User: The target is a histidine kinase from Acetobacteraceae: MQINRRSASEASLVQDGRELLDLTAVEAGEAEFAQLLDRLEAWLAMAGGAPRIALAYREGLLGQVEADLPLQLLVVEEDPHDDPPLRLLRRSVPAGPAALEAMLAVTERRLQAQPGRAP

The starting nanobody, numbered sequentially along its chain, is: ELQLVESGGGLVQAGGSLTVSCAASGFTFSDYTMGWSRQAPGKERELVAAISDLLIATYADTVKGRFTISRDNAKNTLYLQMNSLKPEDTAMYYCAASDLAQALLFAGIFQYWGQGTQVTVSG

Backbone model:
């Protein structure tokens, strides 16, 4: 997906050569319109065209959750050795693509610092 | 708390016009991106139009030139003016809200939804 700018006040969202959406400045100035398009393009580049979710899960505890899109996360935990053996965790997750990238960057640094025995 | 209530749906002949409205409450309306989505029987919900707090609007290609989204921040009301209606425009029309401008591109980003108003285009 990409944004094709047609003028200072008009643009299109295009996928595989097909126009999906038309974007128009109604009362926004030309600079405001261009700045919004810059932000939307940056967001599209980060998402890679597929929305992502990242979650940290450690020793049966759900920690940080970040997503490209707002979502309701439902985690079903089933362990026959627990009482109760079935649990449902619910969390509202706002969109946070910058926070998702930060979480990935921290995780990648930690992965690189691990002793090299696995792929 | 946050509420979106659509109204103005009905039966209209092909080629006709209709305006649907959405009354909003429970949030700072002027700070939100607002949108209209629709769902026809047996089809997936699709984005029709959206308008940001900066008054930048998006339109689906299928409604471009026929539909106009607008907002009245003083009345906390979102509008969709639909002209040159076709039987294919028959759907339940839903009002939606997000505090994220990315909702201009994707209906999935809208966090809050109304119950919808039915628009039926005959002929």
């Amino acid at each position: 997906m990409q944004i094709n700018r047609r003028s200072a006040s008009e643009a299109s969202l295009v996928q595989d050569g097909r126009e999906l959406l038309d974007l128009t400045a109604v009362e926004a100035g030309e600079a405001e319109f261009a700045q919004l398009l810059d932000r939307l393009e940056a967001w599209l580049a980060m998402a890679g065209g597929a929305p992502r979710i990242a979650l940290a899960y450690r020793e049966g505890l759900l920690g940080q959750v970040e997503a490209d899109l707002p979502l309701q996360l439902l985690v079903v935990e089933e362990d026959p050795h627990d009482d109760p053996p079935l649990r449902l965790l619910r969390r509202s997750v706002p969109a946070g693509p910058a926070a998702l990238e930060a979480m990935l960057a921290v995780t990648e640094r930690r992965l690189q610092a691990q002793p090299g025995r696995a792929p | 708390e946050l509420q979106l209530v659509e109204s103005g749906g009905g039966l209209v002949q092909a080629g006709g016009s209709l305006t649907v409205s959405c009354a909003a409450s429970g949030f700072t309306f002027s700070d939100y991106t607002m949108g209209w989505s629709r769902q026809a029987p047996g089809k997936e919900r699709e984005l029709v139009a959206a308008i940001s707090d900066l008054l930048i609007a998006t339109y689906a290609d299928t409604v471009k030139g026929r539909f106009t989204i607008s907002r009245d921040n003083a009345k906390n009301t979102l509008y969709l003016q639909m002209n040159s209606l076709k039987p294919e425009d028959t759907a339940m029309y839903y009002c939606a809200a997000s505090d994220l401008a990315q909702a201009l591109l994707f209906a999935g980003i809208f966090q809050y939804w109304g119950q919808g108003t039915q628009v039926t285009v005959s002929g």

Advisor: All structures and shifts in binding here are predictions, not measurements.

User: Binder Ile56 in CDR2 rests against target Ala28, Phe33 and Leu36, and Phe106 in CDR3 against target Met1, Trp43 and Leu44. Categorise Ile56 to Tyr with Phe106 to Leu: is it predicted to enhance, reduce or preserve affinity?

Advisor: It is predicted to reduce affinity. No reliable binding pose emerges, so contacts cannot show which change is responsible.

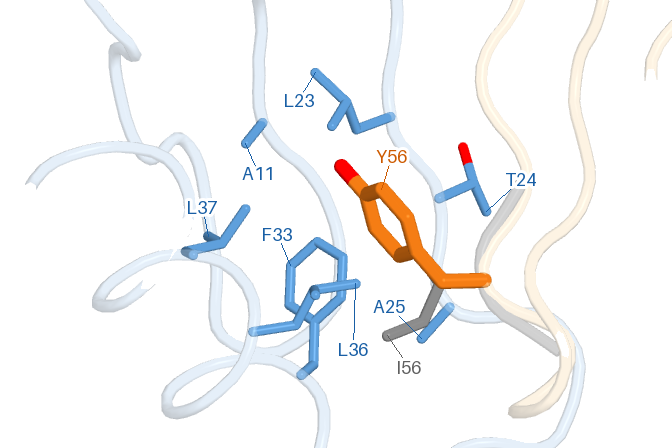
Ile56 to Tyr, overlaid on the earlier pose near target Phe33 and Leu36, with the old side chain gray, the new orange and target residues blue. These views use one predicted model apiece and draw its polar contacts as dashes; the text follows the consensus of the predictions, so the two can differ.

User: Binder Leu55 makes backbone hydrogen bonds with target Val26 and Glu27, as binder Tyr59 does with target Asp22. Binder Leu105 touches target Leu40 and Leu44, and binder Ile109 touches target Trp43. Do Leu55 to Ile, Tyr59 to Trp, Leu105 to Ile and Ile109 to Leu loosen the hold?

Advisor: Yes, the predicted hold is reduced. Though chemically conservative, these changes leave the binder's placement uncertain and the cause unresolved.

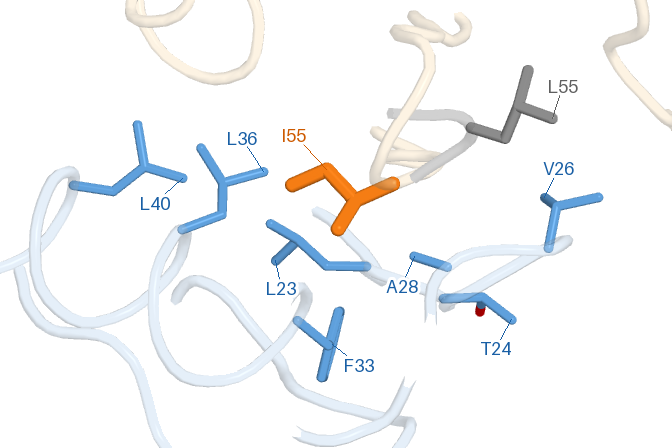
Leu55 to Ile, overlaid on the earlier pose near target Val26 and Ala28.

User: Binder Thr58 lies against target Leu23, while binder Gly108 has no lasting contact. In which direction do Thr58 to Ile and Gly108 to Asn push binding?

Advisor: Downward, by prediction. There is no dependable structure to explain why.

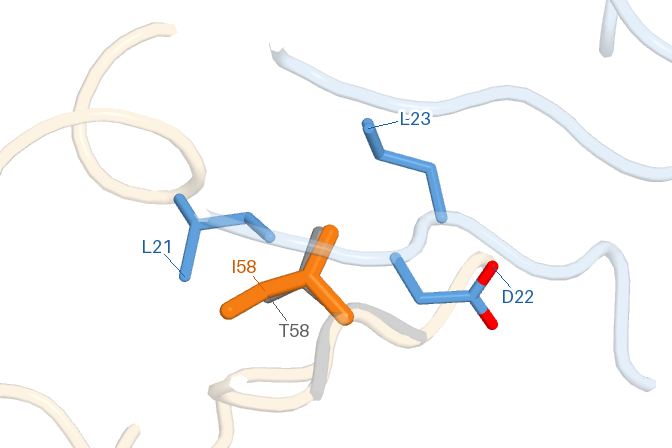
Thr58 to Ile, beside target Leu21, Asp22 and Leu23.

User: Binder Tyr59 pairs with the backbone of target Asp22, and binder Leu104 grazes target Leu21 and Leu36. Tell me whether Tyr59 to Arg with Leu104 to Ile affects binding.

Advisor: It doesn't appear to in the predictions. Arg59 keeps the backbone bond and adds a salt bridge to target Asp22, while Ile104 settles against target Leu36 and Leu40. The cost of stripping water from the charges may offset their attraction.

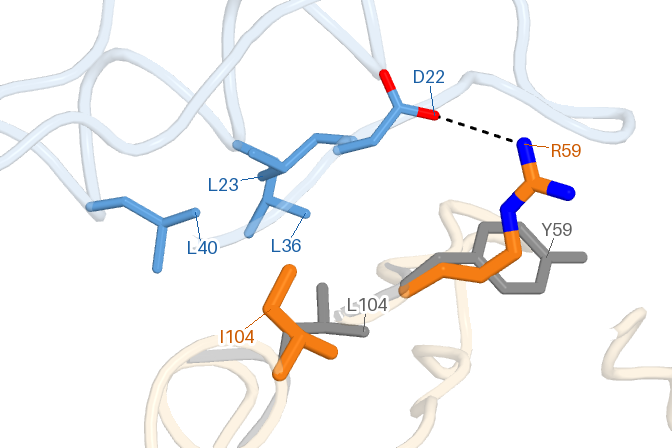
Tyr59 to Arg and Leu104 to Ile, with target Asp22, Leu36 and Leu40.

User: Binder Thr58 meets target Leu23, and binder Gln102 meets target Trp43. Does Thr58 to Tyr with Gln102 to Met make a stronger or weaker binder than the best design so far?

Advisor: A weaker one, as computed. The candidate has no trustworthy pose, so neither change can be singled out.

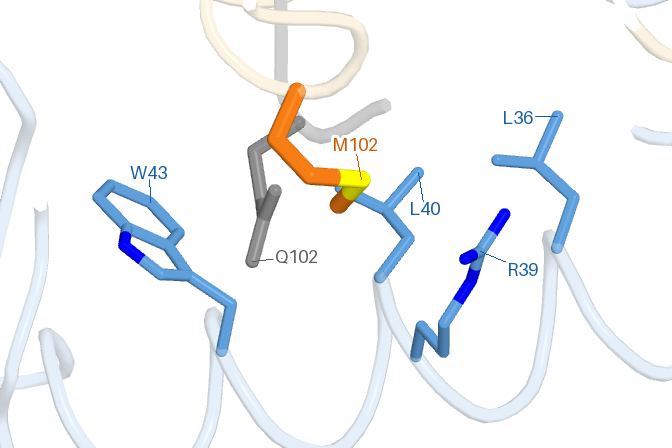
Gln102 to Met, near target Arg39, Leu40 and Trp43.

User: Binder Ile56 sits against target Ala28, Phe33 and Leu36, and binder Leu105 against target Leu40 and Leu44. Categorise Ile56 to Phe with Leu105 to Phe.

Advisor: Affinity-reducing, according to the prediction. The rings may crowd the target's helical face, but without a reliable pose that is conjecture.

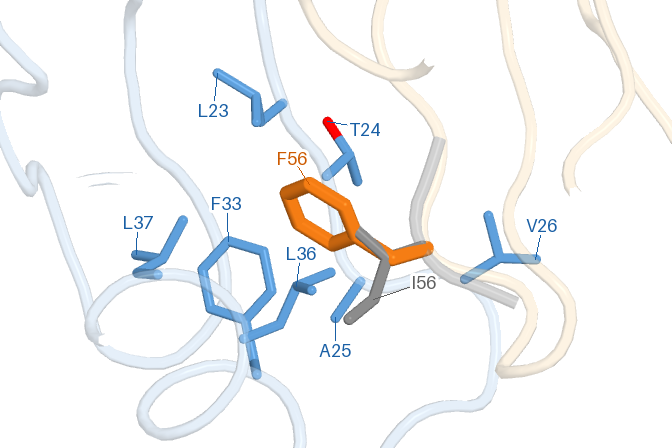
Ile56 to Phe, overlaid on the earlier pose near target Phe33 and Leu36.

User: Binder Leu55 leans on target Glu27 alongside its backbone bonds, and binder Ala57 pairs with the backbone of target Thr24. Do Leu55 to Gly and Ala57 to Leu reduce the hold?

Advisor: No, the modelled hold is about the same, so the starting design stays. The backbone bonds persist, Leu57 reaches target Val26, and binder Leu54 gains a backbone bond to target Ala28. These gains may balance the lost packing on Glu27.

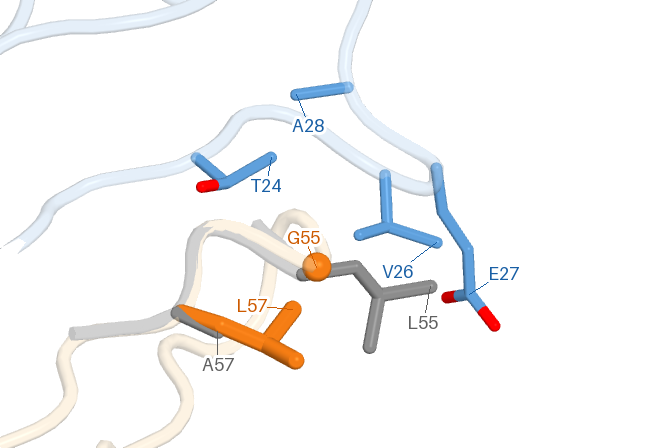
Leu55 to Gly and Ala57 to Leu, along target Thr24, Val26, Glu27 and Ala28.

User: Binder Leu55 bonds to the target backbone at Val26 and Glu27, and binder Tyr59 at Asp22. Which way does Leu55 to Gly with Tyr59 to Leu push binding?

Advisor: Upward in the prediction, and both changes carry forward. Both residues keep their backbone bonds, and binder Leu54 again bonds to target Ala28. Glycine's flexibility plausibly lets the pairing extend, though contacts don't explain why this combination outperforms the previous one.

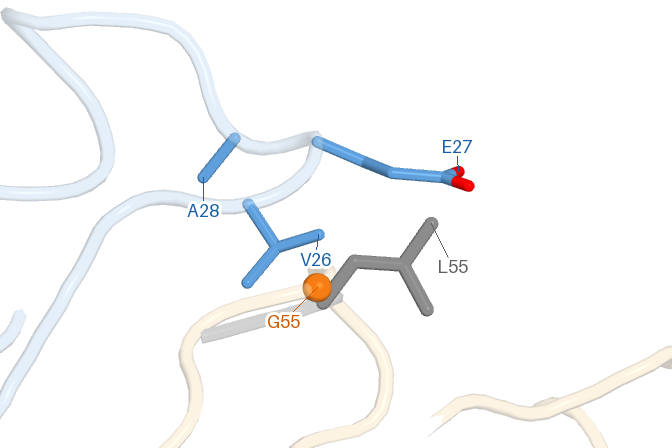
Leu55 to Gly, beside target Val26, Glu27 and Ala28.

User: Binder Thr58 still contacts target Leu23, and binder Gln102 target Trp43. Tell me whether Thr58 to Ala with Gln102 to Glu affects binding.

Advisor: It seems to: predicted binding improves, and both are kept. Ala58 only brushes target Asp22 and Leu23. Glu102 touches target Trp43 and Pro70 and forms a salt bridge with target Arg39. Binder Asp99 and Leu100 reach target Gln72, while binder Phe106 and Ile109 lose some packing. Charge pairing may help, but neither change is tested alone.

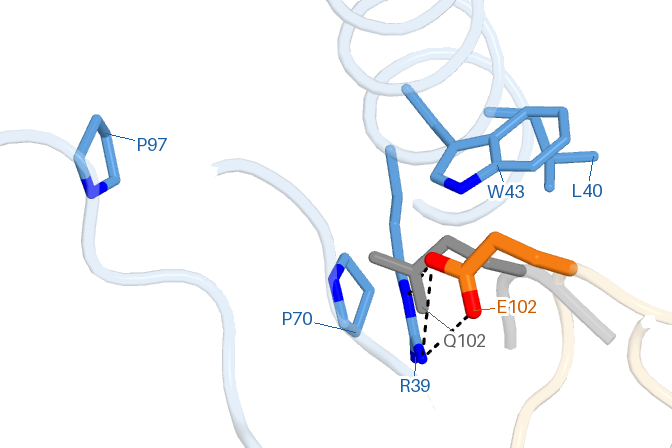
Gln102 to Glu, with target Arg39, Trp43 and Pro70.

User: Binder Ile56 contacts target Ala28, Phe33 and Leu36, and binder Leu59 pairs with target Asp22. Is the candidate with Ile56 to Leu and Leu59 to Trp stronger or weaker?

Advisor: Far weaker, by prediction. Leu56 trades target Ala28 for Leu23, Trp59 keeps the backbone bond, and CDR3 loses contacts with target Leu71 and Gln72 while gaining others. Altered branching or added bulk may shift how the binder sits.

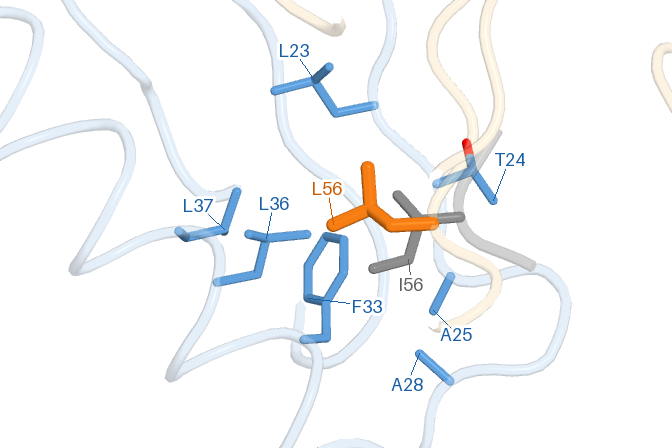
Ile56 to Leu, among target Leu23, Ala28, Phe33 and Leu36.

User: Binder Ala57 bonds to the backbone of target Thr24, and binder Ile109 now just skims target Trp43. Categorise Ala57 to Tyr with Ile109 to Glu.

Advisor: Affinity-enhancing, as modelled, making this the best design so far. Tyr57 keeps the backbone bond, covers target Val26 and Glu27, and hydrogen-bonds to the latter. Glu109 lies against target Trp43, and binder Arg71 gains a salt bridge to target Glu27. A ring with a polar tip probably suits the mixed Val26 and Glu27 surface, though Glu109 may share the credit.

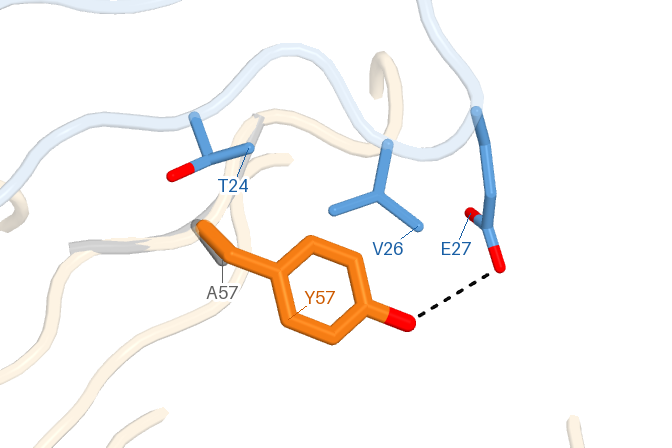
Ala57 to Tyr, beside target Thr24, Val26 and Glu27.

User: Binder Gly55 pairs with target Val26 and Glu27, and binder Leu59 with target Asp22. Do Gly55 to Ser and Leu59 to Tyr weaken the hold?

Advisor: Yes, the predicted hold drops sharply. Tyr59 retains its backbone bond, but Ser55 merely grazes target Glu27 and Ala28. Binder Leu54 loses its backbone bond, and binder Arg71 its salt bridge. Serine may disfavor the loop shape that glycine allows.

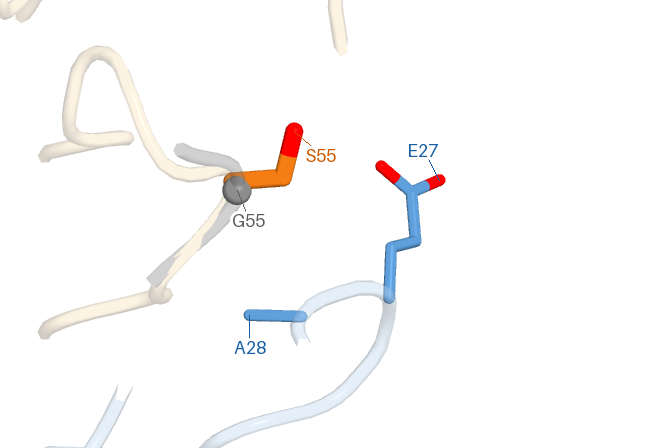
Gly55 to Ser near target Glu27 and Ala28, with the earlier binder overlaid on the new pose.

User: Binder Ser52 and Ala101 both brush target Leu36, binder Gly55 pairs with target Val26 and Glu27, and binder Glu102 now contacts just target Trp43. Where do Ser52 to Met, Gly55 to Asn, Ala101 to Ser and Glu102 to Asp push binding?

Advisor: Steeply downward, as computed. No convincing pose results; losing glycine again is only one possible cause.

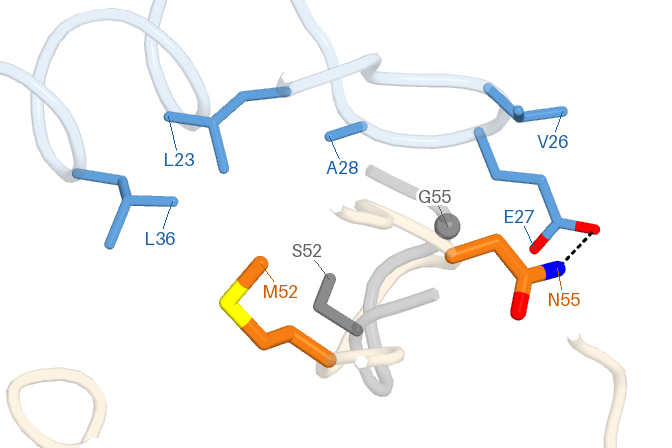
Gly55 to Asn and Ser52 to Met, near target Val26, Glu27 and Leu36.

User: Binder Ala58 skims target Asp22 and Leu23, binder Glu102 and Glu109 touch target Trp43, and binder Leu105 meets target Leu13, Leu23, Leu40 and Leu44. Tell me whether Ala58 to Ser, Glu102 to Val, Leu105 to Val and Glu109 to Asp affect binding.

Advisor: They seem to: predicted binding weakens greatly. Ser58 stays marginal, Val102 touches target Leu40 and Trp43, and Val105 trades target Leu44 for Leu21. Binder Asp109 and Phe106 both lose target Trp43. The shorter side chains may cover this helix less well.

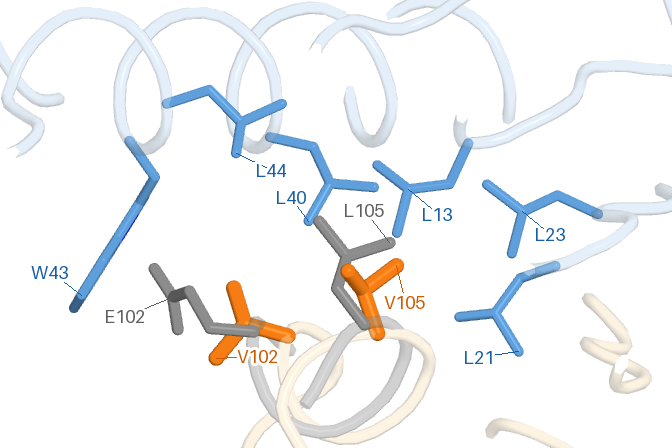
Leu105 to Val and Glu102 to Val, with target Leu40, Trp43 and Leu44.

User: Binder Ser52 grazes target Leu36, binder Ala101 grazes target Leu36 and Leu40, and binder Leu100 and Gln111 lack stable contacts. Do Ser52 to Asp, Leu100 to Arg, Ala101 to Phe and Gln111 to Asp give a stronger or weaker binder?

Advisor: A stronger one, by prediction, and all are kept. Phe101 spreads across target Leu36, Arg39, Leu40 and Trp43, while the other changed residues still make little or no contact. Binder Leu54 and Leu105 gain packing, though binder Arg71 loses its salt bridge. The ring plausibly fills space that alanine leaves empty, but its contribution isn't isolated.

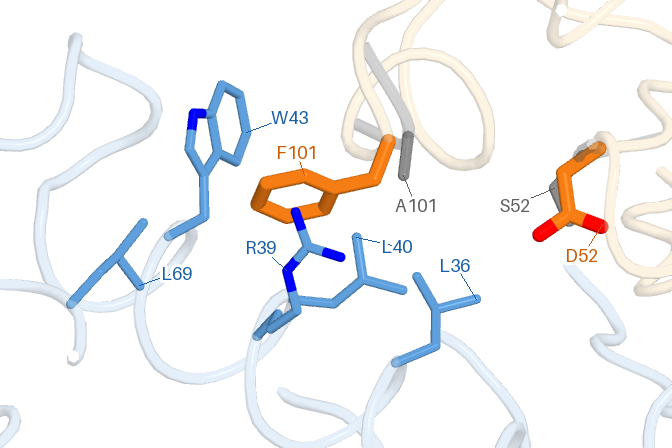
Ala101 to Phe and Ser52 to Asp, with target Leu36, Arg39, Leu40 and Trp43.

User: Which design is best overall?

Advisor: That last candidate, predicted to bind far better than the start: ELQLVESGGGLVQAGGSLTVSCAASGFTFSDYTMGWSRQAPGKERELVAAIDDLGIYALADTVKGRFTISRDNAKNTLYLQMNSLKPEDTAMYYCAASDRFEALLFAGEFDYWGQGTQVTVSG

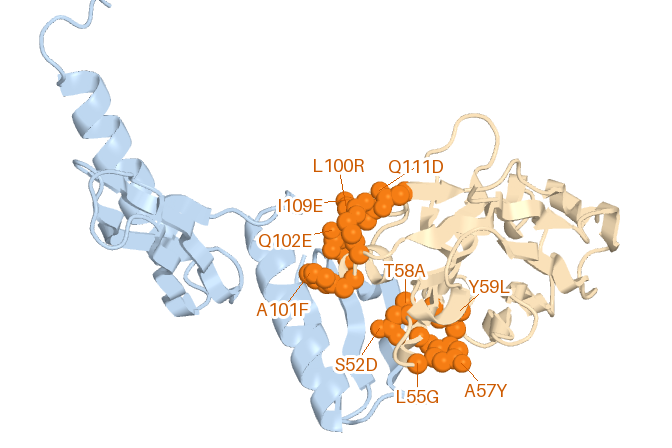
The final complex, with the target pale blue, the binder pale orange and side chains that differ from the start as orange spheres.

User: What does this target want from a binder?

Advisor: The predictions favor backbone pairing between the CDR2 region and the target stretch from Leu20 to Ala28. On the binder, that goes with flexible Gly55, branched Ile56 against target Phe33 and Leu36, aromatic Tyr57, small Ala58 and aliphatic Leu59.

In CDR3, they favor large hydrophobic side chains, Phe101, Leu105 and Phe106, over the target helix from Leu36 to Leu44, with binder Glu102 and Glu109 long enough to reach target Trp43.

They disfavor candidates that replace binder Ile56, put serine or asparagine at 55, enlarge 58, put tryptophan at 59, or shorten 102, 105 and 109. Every candidate combines changes, so these preferences for single positions remain inferences.